# Changing an antibody's grip on a DUF4283 domain

Our target was a DUF4283 domain-containing protein from Fagaceae, the plant family of oaks and beeches; the stretch we used may be just one domain of it. Nobody measured binding here: every structure and every effect came out of a structure prediction model.

Target sequence: MEKNSLVNTGLVGKLLSDRVINKNVIKAIILKAWRTSKSVQIVDLKENIFFFKFACEGDKKRILELGPWNIEGFPLILKRWHQNLSIEDMDFSSIPIWI

The site was mixed in character. One part was greasy: V43, L45 and F51 on strands, W81 in a loop, I87 in a helix. Another was polar, with Q41 and the positively charged K53. Around them lay loops offering backbone groups, including T9 and the stretch from Q83 to S86.

The binder was an antibody Fv, a heavy and a light variable domain, numbered here sequentially along each chain.

Starting design, heavy then light: VH: QVQLVQSGAEVKKPGSSVKVSCKASGGIIRQLAISWVRQAPGQGLEWMGWILPVFGAANYAQKFQGRVIITADESSNTAYMELNSLKSEDTAVYYCAKGQPDDDDGLPFDLRGGLDIWGQGTMVTVSS VL: DIVLTQTPLSLPVSLGDQASISCRSSQSLLDGFGDNNLHWYLQKPGQSPKLLIYKGSNRFSGVPDRFSGSGSGTDFTLKISRVEAEDLGVYFCSQIDVNKPATFGAGTKLELK

In silico complex, binder last:
Amino acid sequence: MEKNSLVNTGLVGKLLSDRVINKNVIKAIILKAWRTSKSVQIVDLKENIFFFKFACEGDKKRILELGPWNIEGFPLILKRWHQNLSIEDMDFSSIPIWI
Amino acid sequence: QVQLVQSGAEVKKPGSSVKVSCKASGGIIRQLAISWVRQAPGQGLEWMGWILPVFGAANYAQKFQGRVIITADESSNTAYMELNSLKSEDTAVYYCAKGQPDDDDGLPFDLRGGLDIWGQGTMVTVSS
Amino acid sequence: DIVLTQTPLSLPVSLGDQASISCRSSQSLLDGFGDNNLHWYLQKPGQSPKLLIYKGSNRFSGVPDRFSGSGSGTDFTLKISRVEAEDLGVYFCSQIDVNKPATFGAGTKLELK
Repeated sequence: MEKNSLVNTGLVGKLLSDRVINKNVIKAIILKAWRTSKSVQIVDLKENIFFFKFACEGDKKRILELGPWNIEGFPLILKRWHQNLSIEDMDFSSIPIWI
Repeated sequence: QVQLVQSGAEVKKPGSSVKVSCKASGGIIRQLAISWVRQAPGQGLEWMGWILPVFGAANYAQKFQGRVIITADESSNTAYMELNSLKSEDTAVYYCAKGQPDDDDGLPFDLRGGLDIWGQGTMVTVSS
Repeated sequence: DIVLTQTPLSLPVSLGDQASISCRSSQSLLDGFGDNNLHWYLQKPGQSPKLLIYKGSNRFSGVPDRFSGSGSGTDFTLKISRVEAEDLGVYFCSQIDVNKPATFGAGTKLELK
């Protein structure tokens, strides 16, 4: 159990948007773009911040590796999450300069 | 095993506010999903909202949006529900309850699971 | 909101009877992870609700095997094979989902004839 608490299958994503976008539209675009093999549960956390729970590890790895993602013209920054990690401590400013 | 112990009964006047506490023991509040559910006398159960302290995220039923604030304090291992602008129809027993852990992926909470541990309830009476 | 409709609202029984309680959901509760997200609780007078069955058919720890849940999608049933005095009270079905309000059925009172 102790190691399993650190191998949680979820990602936290922040959409770096300077305007308000309907949350349901964002989710629909993300799911369509990702085309995962299994379902993805999307939890609203805060404005433009979401938790993504994947049904299988393979989908999570592929989505994380295929980034960066762009949704409605804005970057979606994805980070691995562990239950010991605070959202406030996560660095969402890391965007590859070669985008 | 996790236990949830709530603050004592309260009598309030209309227009005032109440803040009910829910202290966790045998577990860490940060790792729980805490729901608040109320029950008016002789009535069924009504979900008010939930908090995921690990994310600092709370979600509220539309009926209570703007009147309810759900928070958690990790240092005291306590969740709180504050209901403002009280009306006589807010007279009820207020429960906190935690979600089951998610055994499939190791999360300490299952956001679609049952509420496995409940507090003892806090009677809030709103009268003139 | 997802509406949960329980039938019957009152169920008179004799001790030793089999009891059956229905919960119908306005929307399918079968999710993309393969779970039926419908849960059953018992509330005895003066007590907090207690979880009996989660995700359609799974008995919670410590719940006697005379309790069973079945069903999928929109139609769910809780059965008690042999009612005992400690089983009397009000039974609620519920659903909880991410980003949506949780809802409860109106309850079924299991009481002696």

In the starting model, heavy F55 sat against L45, F51, W81 and I87. Heavy L107 touched F51 and W81, and heavy L111 touched V43. Heavy D102 and D105 both formed salt bridges with K53, and the side chain of heavy R30 hydrogen-bonded to the backbone of L85. From the light chain, F33 lay on S39, Q41, K53 and A55, V98 on V43, and the N99 side chain reached the backbone of I42 and D44.

Each design below changed the best one so far, which I'll call the template.

## Light F33->V

Here's what light F33->V did to this binder: it raised predicted affinity, so V33 went into the template. The smaller side chain kept A55, picked up K38, and let go of S39, Q41 and K53. Elsewhere, heavy D104 gained a hydrogen bond to T9, while the backbones of heavy D105 and G106 bonded to Q83 and W81. The D105 salt bridge with K53 was lost, as was N99's bond to D44. The new heavy-chain bonds may have repaid what the ring gave up.

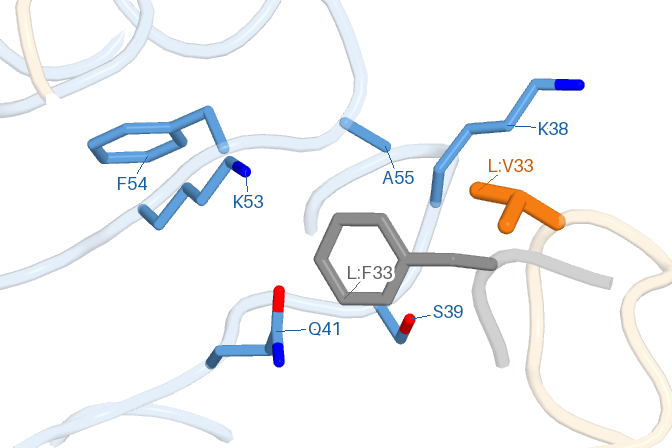
Light F33->V, with the old side chain in gray, the new one in orange, and target residues including K38, Q41, K53 and A55 in blue. The close-ups each come from a single predicted structure, whose polar contacts are dashed; the text counts only contacts that most of the models share.

## Heavy D104->S with light N99->D

Taken as a pair, these changes gave a variant predicted to bind far less tightly than the template, which stayed as it was. Before, heavy D104 bonded to T9 and lay on K53, and light N99 bonded to the backbone of I42. The model could not place either new residue with confidence, so the contacts don't explain the drop, and the two changes can't be told apart.

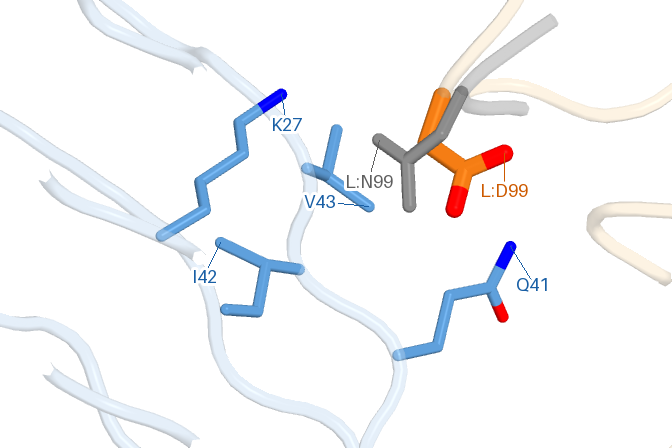
Light N99->D beside the target's K27, Q41, I42 and V43.

## Heavy Q31->N with heavy D104->E

Note on Q31->N plus D104->E: predicted binding went down, by a lot, and the template was kept. Q31 had been only grazing the target's Q83, whereas D104 held T9 and touched K53. Glutamate keeps the negative charge but is longer, and that extra length may have been awkward here. With no trustworthy placement for the new side chains, and two changes at once, that remains a guess.

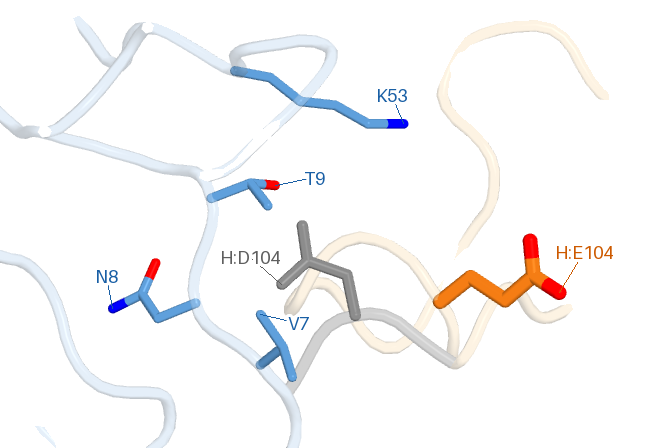
Heavy D104->E beside the target's V7, N8, T9 and K53.

## Light G32->Y with light V98->A

It was the G32->Y, V98->A variant whose binding was assessed here, and that binding was predicted to be weaker than the template's. Nothing was carried forward. G32 had made only slight contact with K38 and S39, and V98 had rested on V43. Alanine offers less greasy surface to V43 than valine does, which may have contributed. Tyrosine put a large ring where there had been no side chain at all, and the pair doesn't say which change mattered.

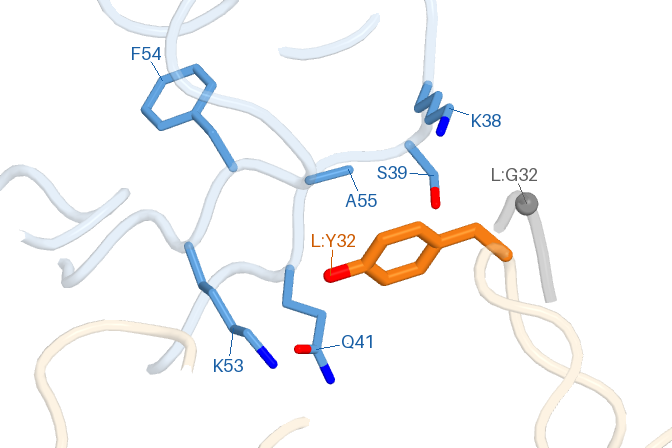
Light G32->Y beside target residues including K38, S39, Q41 and K53.

## Heavy F55->Y with heavy L107->P

Here's what F55->Y and L107->P did to this binder: together they lowered predicted affinity severely, and the template stood. F55 had been in contact with L45, F51, W81 and I87, and L107 with F51. Proline is smaller than leucine and stiffens the chain, so the loop itself may have been disturbed. Neither new residue had a reliable position, and the blame can't be divided from this design.

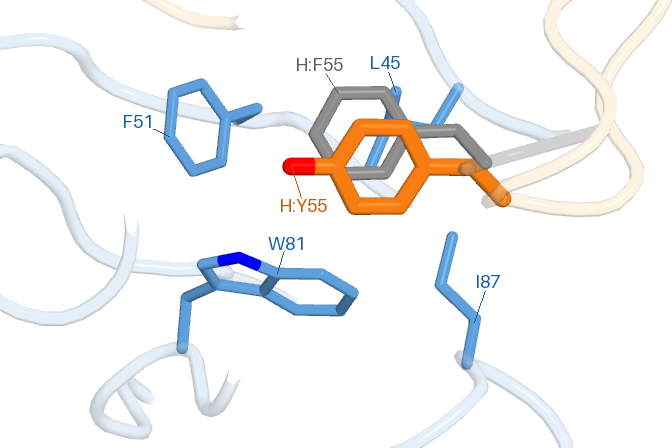
Heavy F55->Y beside the target's L45, F51, W81 and I87.

## Heavy F55->H with heavy L111->P

Taken as a pair, these changes gave a variant that may well bind far less tightly than the template, according to the model. The template did not change. Histidine is aromatic but more polar than phenylalanine, probably a poor match for L45, F51, W81 and I87. L111 had also been busy, touching Q41, V43 and K53, so its replacement by proline could equally have done the harm.

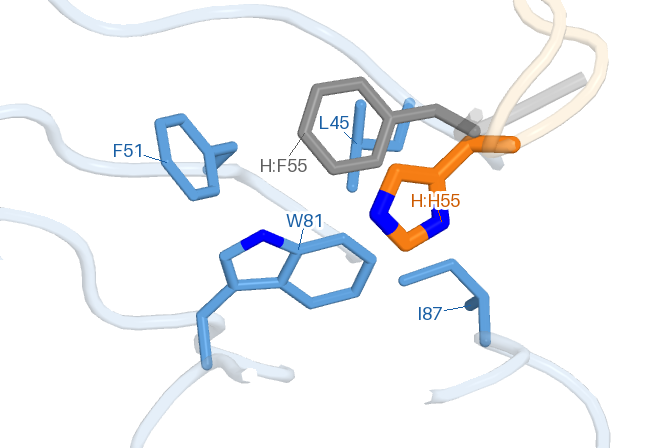
Heavy F55->H, with the variant laid onto the earlier design's pose, beside the target's L45, F51, W81 and I87.

## Light V98->L with light N99->D

Note on V98->L plus N99->D: predicted binding went up, and both changes joined the template. L98 stayed on V43, with a larger greasy side chain than valine's. D99 gave up the bond to the backbone of I42 and settled against Q41.

The whole pose shifted too. Heavy W50 now met V43, heavy L107 reached K53, and D105 regained its salt bridge with K53. In exchange, the D102 salt bridge, D104's bond to T9 and D105's backbone bond to Q83 disappeared. The gain belongs to the pair; neither change was tested by itself.

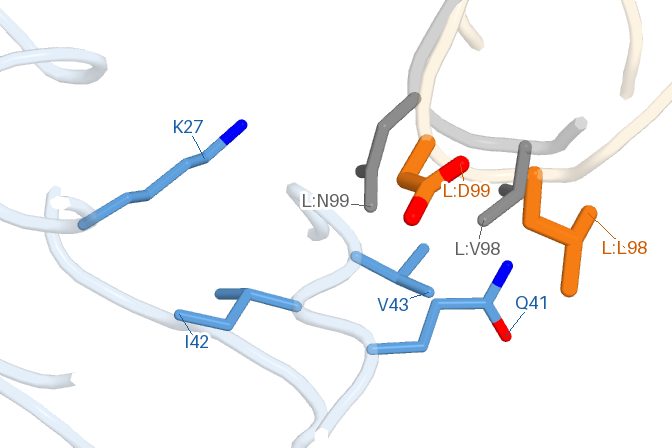
Light V98->L and N99->D beside the target's K27, Q41, I42 and V43.

## Heavy F55->Y alone

It was the single F55->Y variant whose binding was assessed here, and that binding was predicted to be far weaker than the template's, so F55 remained. This time nothing else had changed. Tyrosine is nearly the same shape as phenylalanine, plus a hydroxyl. The likely problem was that polar group among L45, F51, W81 and I87, although the model gave no dependable pose in which to see it.

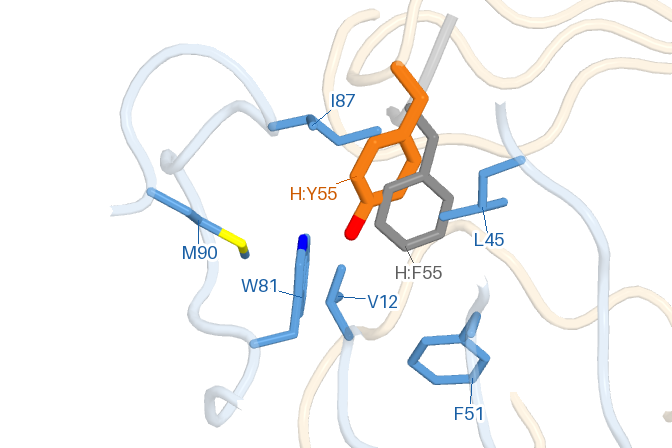
Heavy F55->Y beside target residues including L45, F51, W81 and I87.

## Light D99->W

Here's what light D99->W did to this binder: it lowered predicted affinity by a wide margin, and D99 was retained. The aspartate had been resting on Q41. Tryptophan is far bulkier and carries no charge, and its size is a plausible culprit. The model didn't settle on a position for it, so no specific clash can be named.

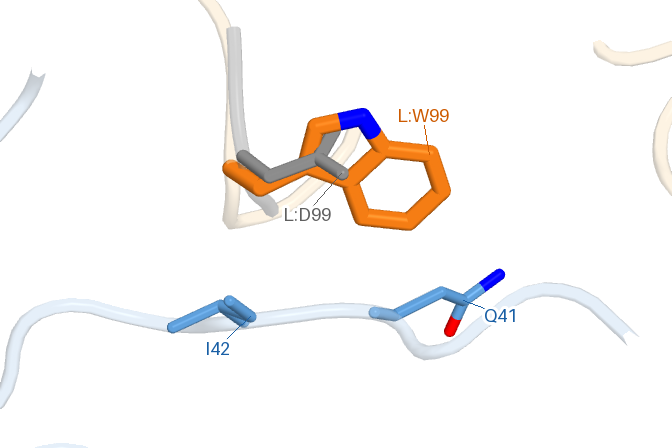
Light D99->W beside the target's Q41 and I42.

## Heavy F55->L with light V33->D

Taken as a pair, these changes gave a variant predicted to bind far less tightly than the template, which was left alone. Leucine is greasy like phenylalanine but has no aromatic ring to set against F51 and W81, and that may have cost something. On the light chain, V33 had only brushed A55, where aspartate introduced a charge. Neither replacement was placed confidently, and their effects can't be separated.

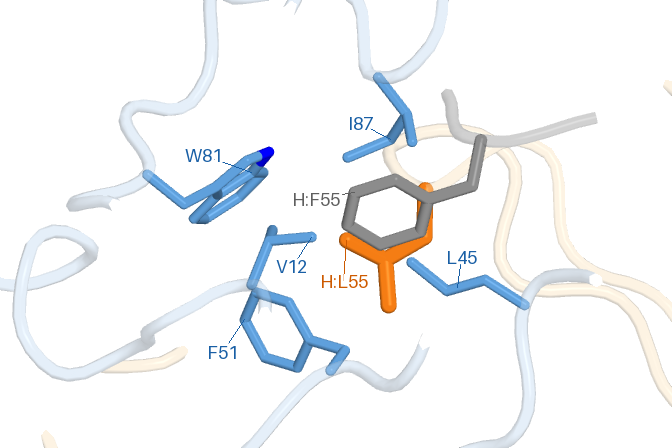
Heavy F55->L beside target residues including L45, F51, W81 and I87.

## Heavy R30->N with heavy W50->L

Note on R30->N plus W50->L: predicted binding went down, and the template held. In this template the R30 side chain bonded to the backbone of Q83, and W50 lay on V43. Both contacts vanished, and neither new residue held the target steadily. Asparagine is much shorter than arginine, so it probably couldn't reach. How much each loss mattered is unknown.

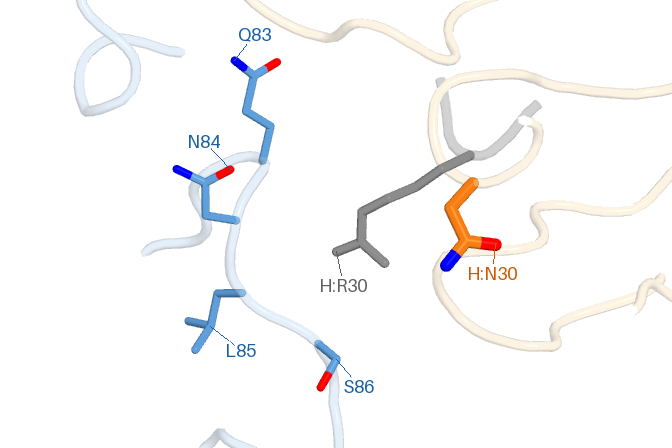
Heavy R30->N beside the target's Q83, N84, L85 and S86.

## Heavy D105->S with heavy P108->S

It was the D105->S, P108->S variant whose binding was assessed here, and that binding was predicted to be much weaker than the template's. Neither serine was kept. D105 had formed a salt bridge with K53 and backbone hydrogen bonds with T9, while P108 touched W81. Serine has no charge to offer K53, a reasonable explanation for part of the loss. The pose also moved, and L107 came away from W81.

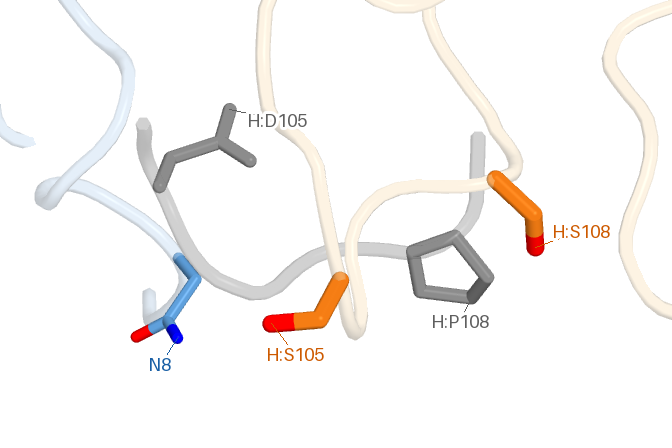
Heavy D105->S and P108->S, with the old binder laid onto the new pose, beside the target's N8.

## Heavy L52->I with heavy G106->K

Here's what L52->I and G106->K did to this binder: they lowered predicted affinity, and the template stayed put. The old residues had done little, with L52 skimming V43 and G106 skimming V7, and the new ones made no lasting contact. R30 even gained a bond to the backbone of N84, and Q31 one to N84 itself. The contacts listed therefore don't account for the result.

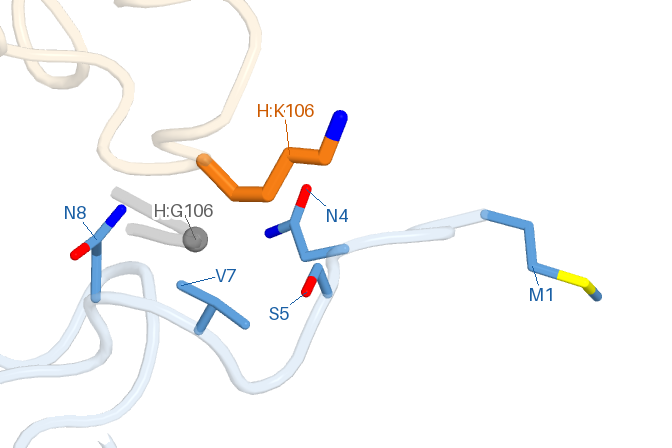
Heavy G106->K beside target residues including M1, N4, V7 and N8.

## Heavy F55->K with heavy L107->S

Taken as a pair, these changes gave a variant that may well bind far less tightly than the template, on the model's evidence. The template was unchanged. F55 had its usual four greasy partners, and L107 touched F51, K53 and W81. Lysine brought a positive charge and serine a small polar group, both unlikely to suit such neighbors. The design can't apportion the damage.

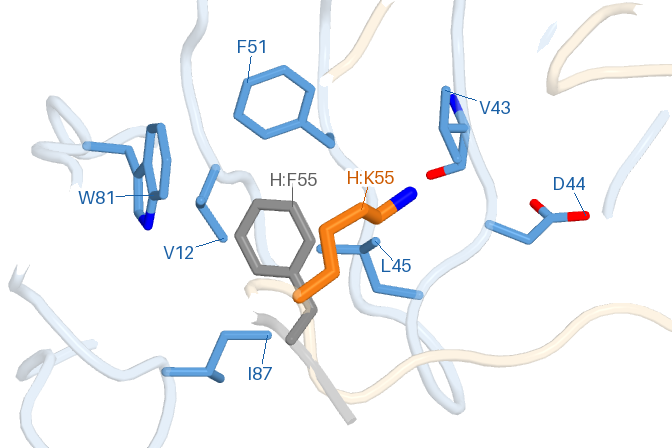
Heavy F55->K, with the variant laid onto the earlier design's pose, beside target residues including L45, F51, W81 and I87.

## Heavy F55->M with light D97->T

Note on F55->M plus D97->T: predicted binding went down heavily, and both old residues stayed. Methionine is greasy but not aromatic, so it may have been a weaker partner for F51 and W81. Light D97 had been hydrogen-bonded to Q41, and no confident position emerged for threonine there. Either change could be responsible.

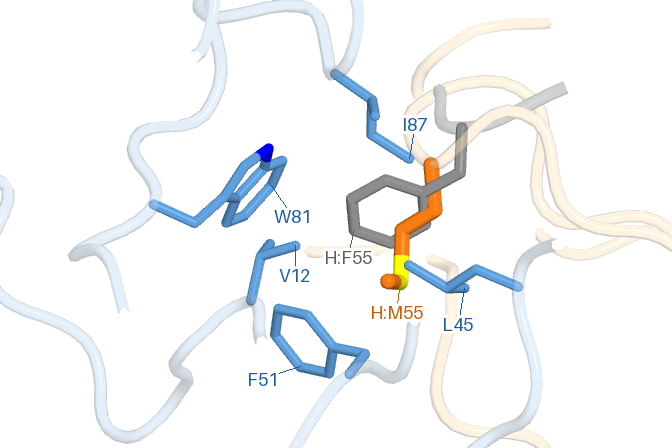
Heavy F55->M, with the variant laid onto the earlier design's pose, beside target residues including L45, F51, W81 and I87.

## Heavy L107->F

It was the L107->F variant whose binding was assessed here, and that binding was predicted to be weaker than the template's, so L107 was kept. This was a single change. Phenylalanine still touched F51 and K53 but lost W81. The larger, flat ring was probably a poorer fit than leucine's compact side chain.

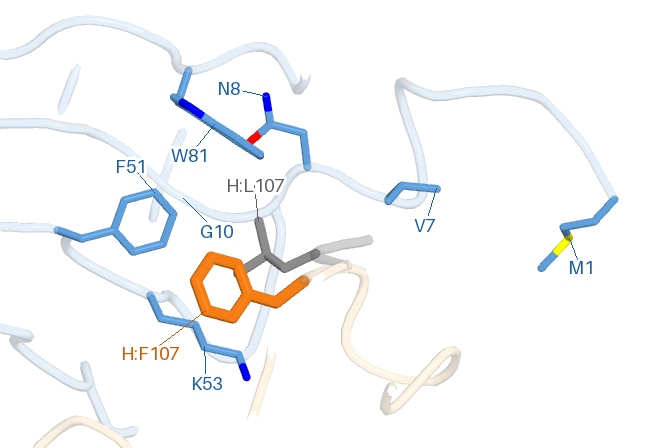
Heavy L107->F beside target residues including V7, F51, K53 and W81.

## Heavy D104->S with light V33->F

Here's what D104->S and V33->F did to this binder: they raised predicted affinity, and both entered the template. Position 104 had no steady contact with the target before or after. F33, however, lay on Q41, K53 and A55, where V33 had only brushed A55. The larger aromatic surface may explain the gain, though the pair was never split. Valine had won this position earlier, in a different pose.

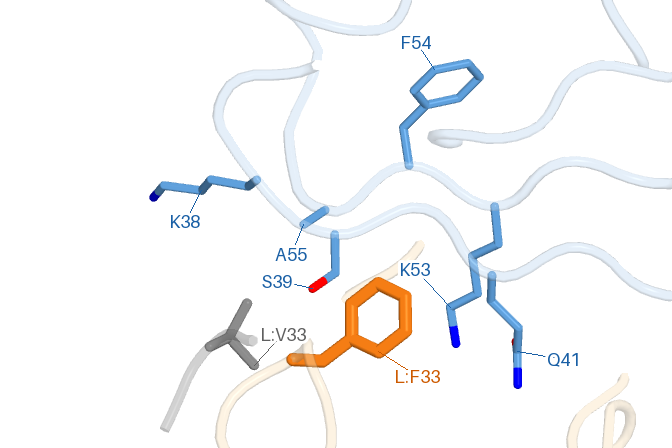
Light V33->F beside target residues including K38, Q41, K53 and A55.

## Heavy D105->P with light D97->G

Taken as a pair, these changes gave a variant predicted to bind far less tightly than the template, and neither was adopted. P105 could not form D105's salt bridge with K53 and merely grazed V7. G97, having no side chain, lost the hydrogen bond to Q41. D102 did pick up a salt bridge with K53, but P108 left W81 and F109 left F51. Losing the charge at 105 probably hurt, though it wasn't tested alone.

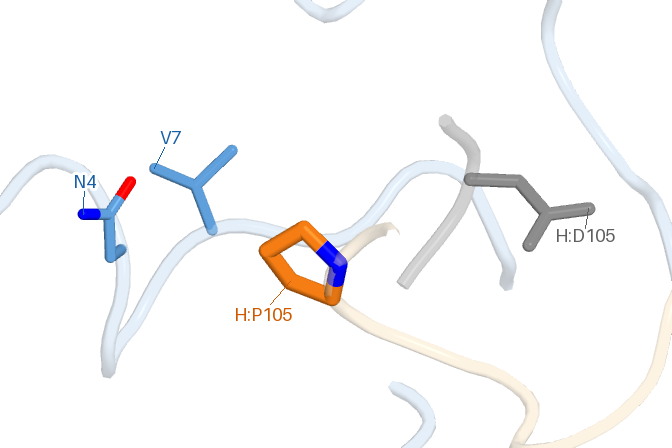
Heavy D105->P, with the old binder laid onto the new pose, beside the target's N4 and V7.

## The design that came out on top

The best design overall was the one with heavy D104->S and light V33->F. Compared with the start, it carried heavy S104, light L98 and light D99, with light F33 back in its original form. It was predicted to bind far better than the starting design, and the model was moderately confident in its interface.

Final design, heavy then light: VH: QVQLVQSGAEVKKPGSSVKVSCKASGGIIRQLAISWVRQAPGQGLEWMGWILPVFGAANYAQKFQGRVIITADESSNTAYMELNSLKSEDTAVYYCAKGQPDDSDGLPFDLRGGLDIWGQGTMVTVSS VL: DIVLTQTPLSLPVSLGDQASISCRSSQSLLDGFGDNNLHWYLQKPGQSPKLLIYKGSNRFSGVPDRFSGSGSGTDFTLKISRVEAEDLGVYFCSQIDLDKPATFGAGTKLELK

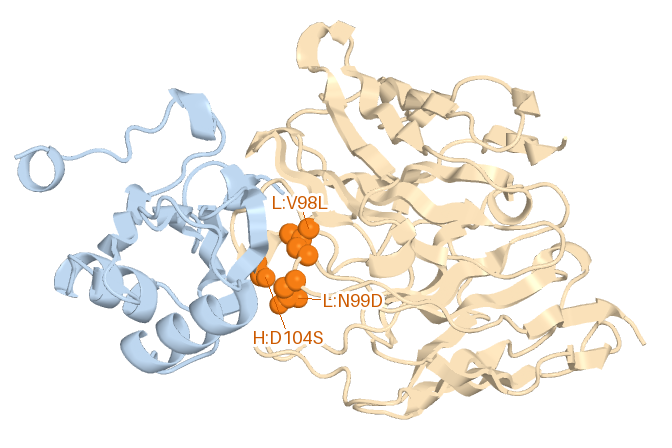
The whole final complex, with the target in pale blue, the binder in pale orange, and the side chains that differ from the start as orange spheres.

## What this target wants from a binder

The predictions favor a greasy, aromatic anchor at heavy 55, facing L45, F51, W81 and I87. Tyrosine alone was enough to cause a large predicted loss. Histidine, leucine, lysine and methionine also went with large losses, but always alongside a second change. Keep phenylalanine there.

At heavy 107, leucine is favored against F51, K53 and W81. Phenylalanine by itself was worse; proline and serine were only tried together with changes at 55.

K53 wants a negative partner. Heavy D105 filled that role in the final model, as did D110, and both designs that removed the charge at 105 fell far behind, each with another change in play. Heavy R112 sat close to K53 with a like charge, a possible weak spot that was never tested.

On the light chain, a greasy residue at 98 suits V43, with leucine present in the best design. Aspartate at 97 and 99 suits Q41, while tryptophan at 99 is best avoided. Position 33 depends on its surroundings: valine and phenylalanine each helped in different templates.

Heavy 104 teaches the same caution. Serine there accompanied a large loss in one template and a gain in another, so a change is best judged in the pose where it will be used.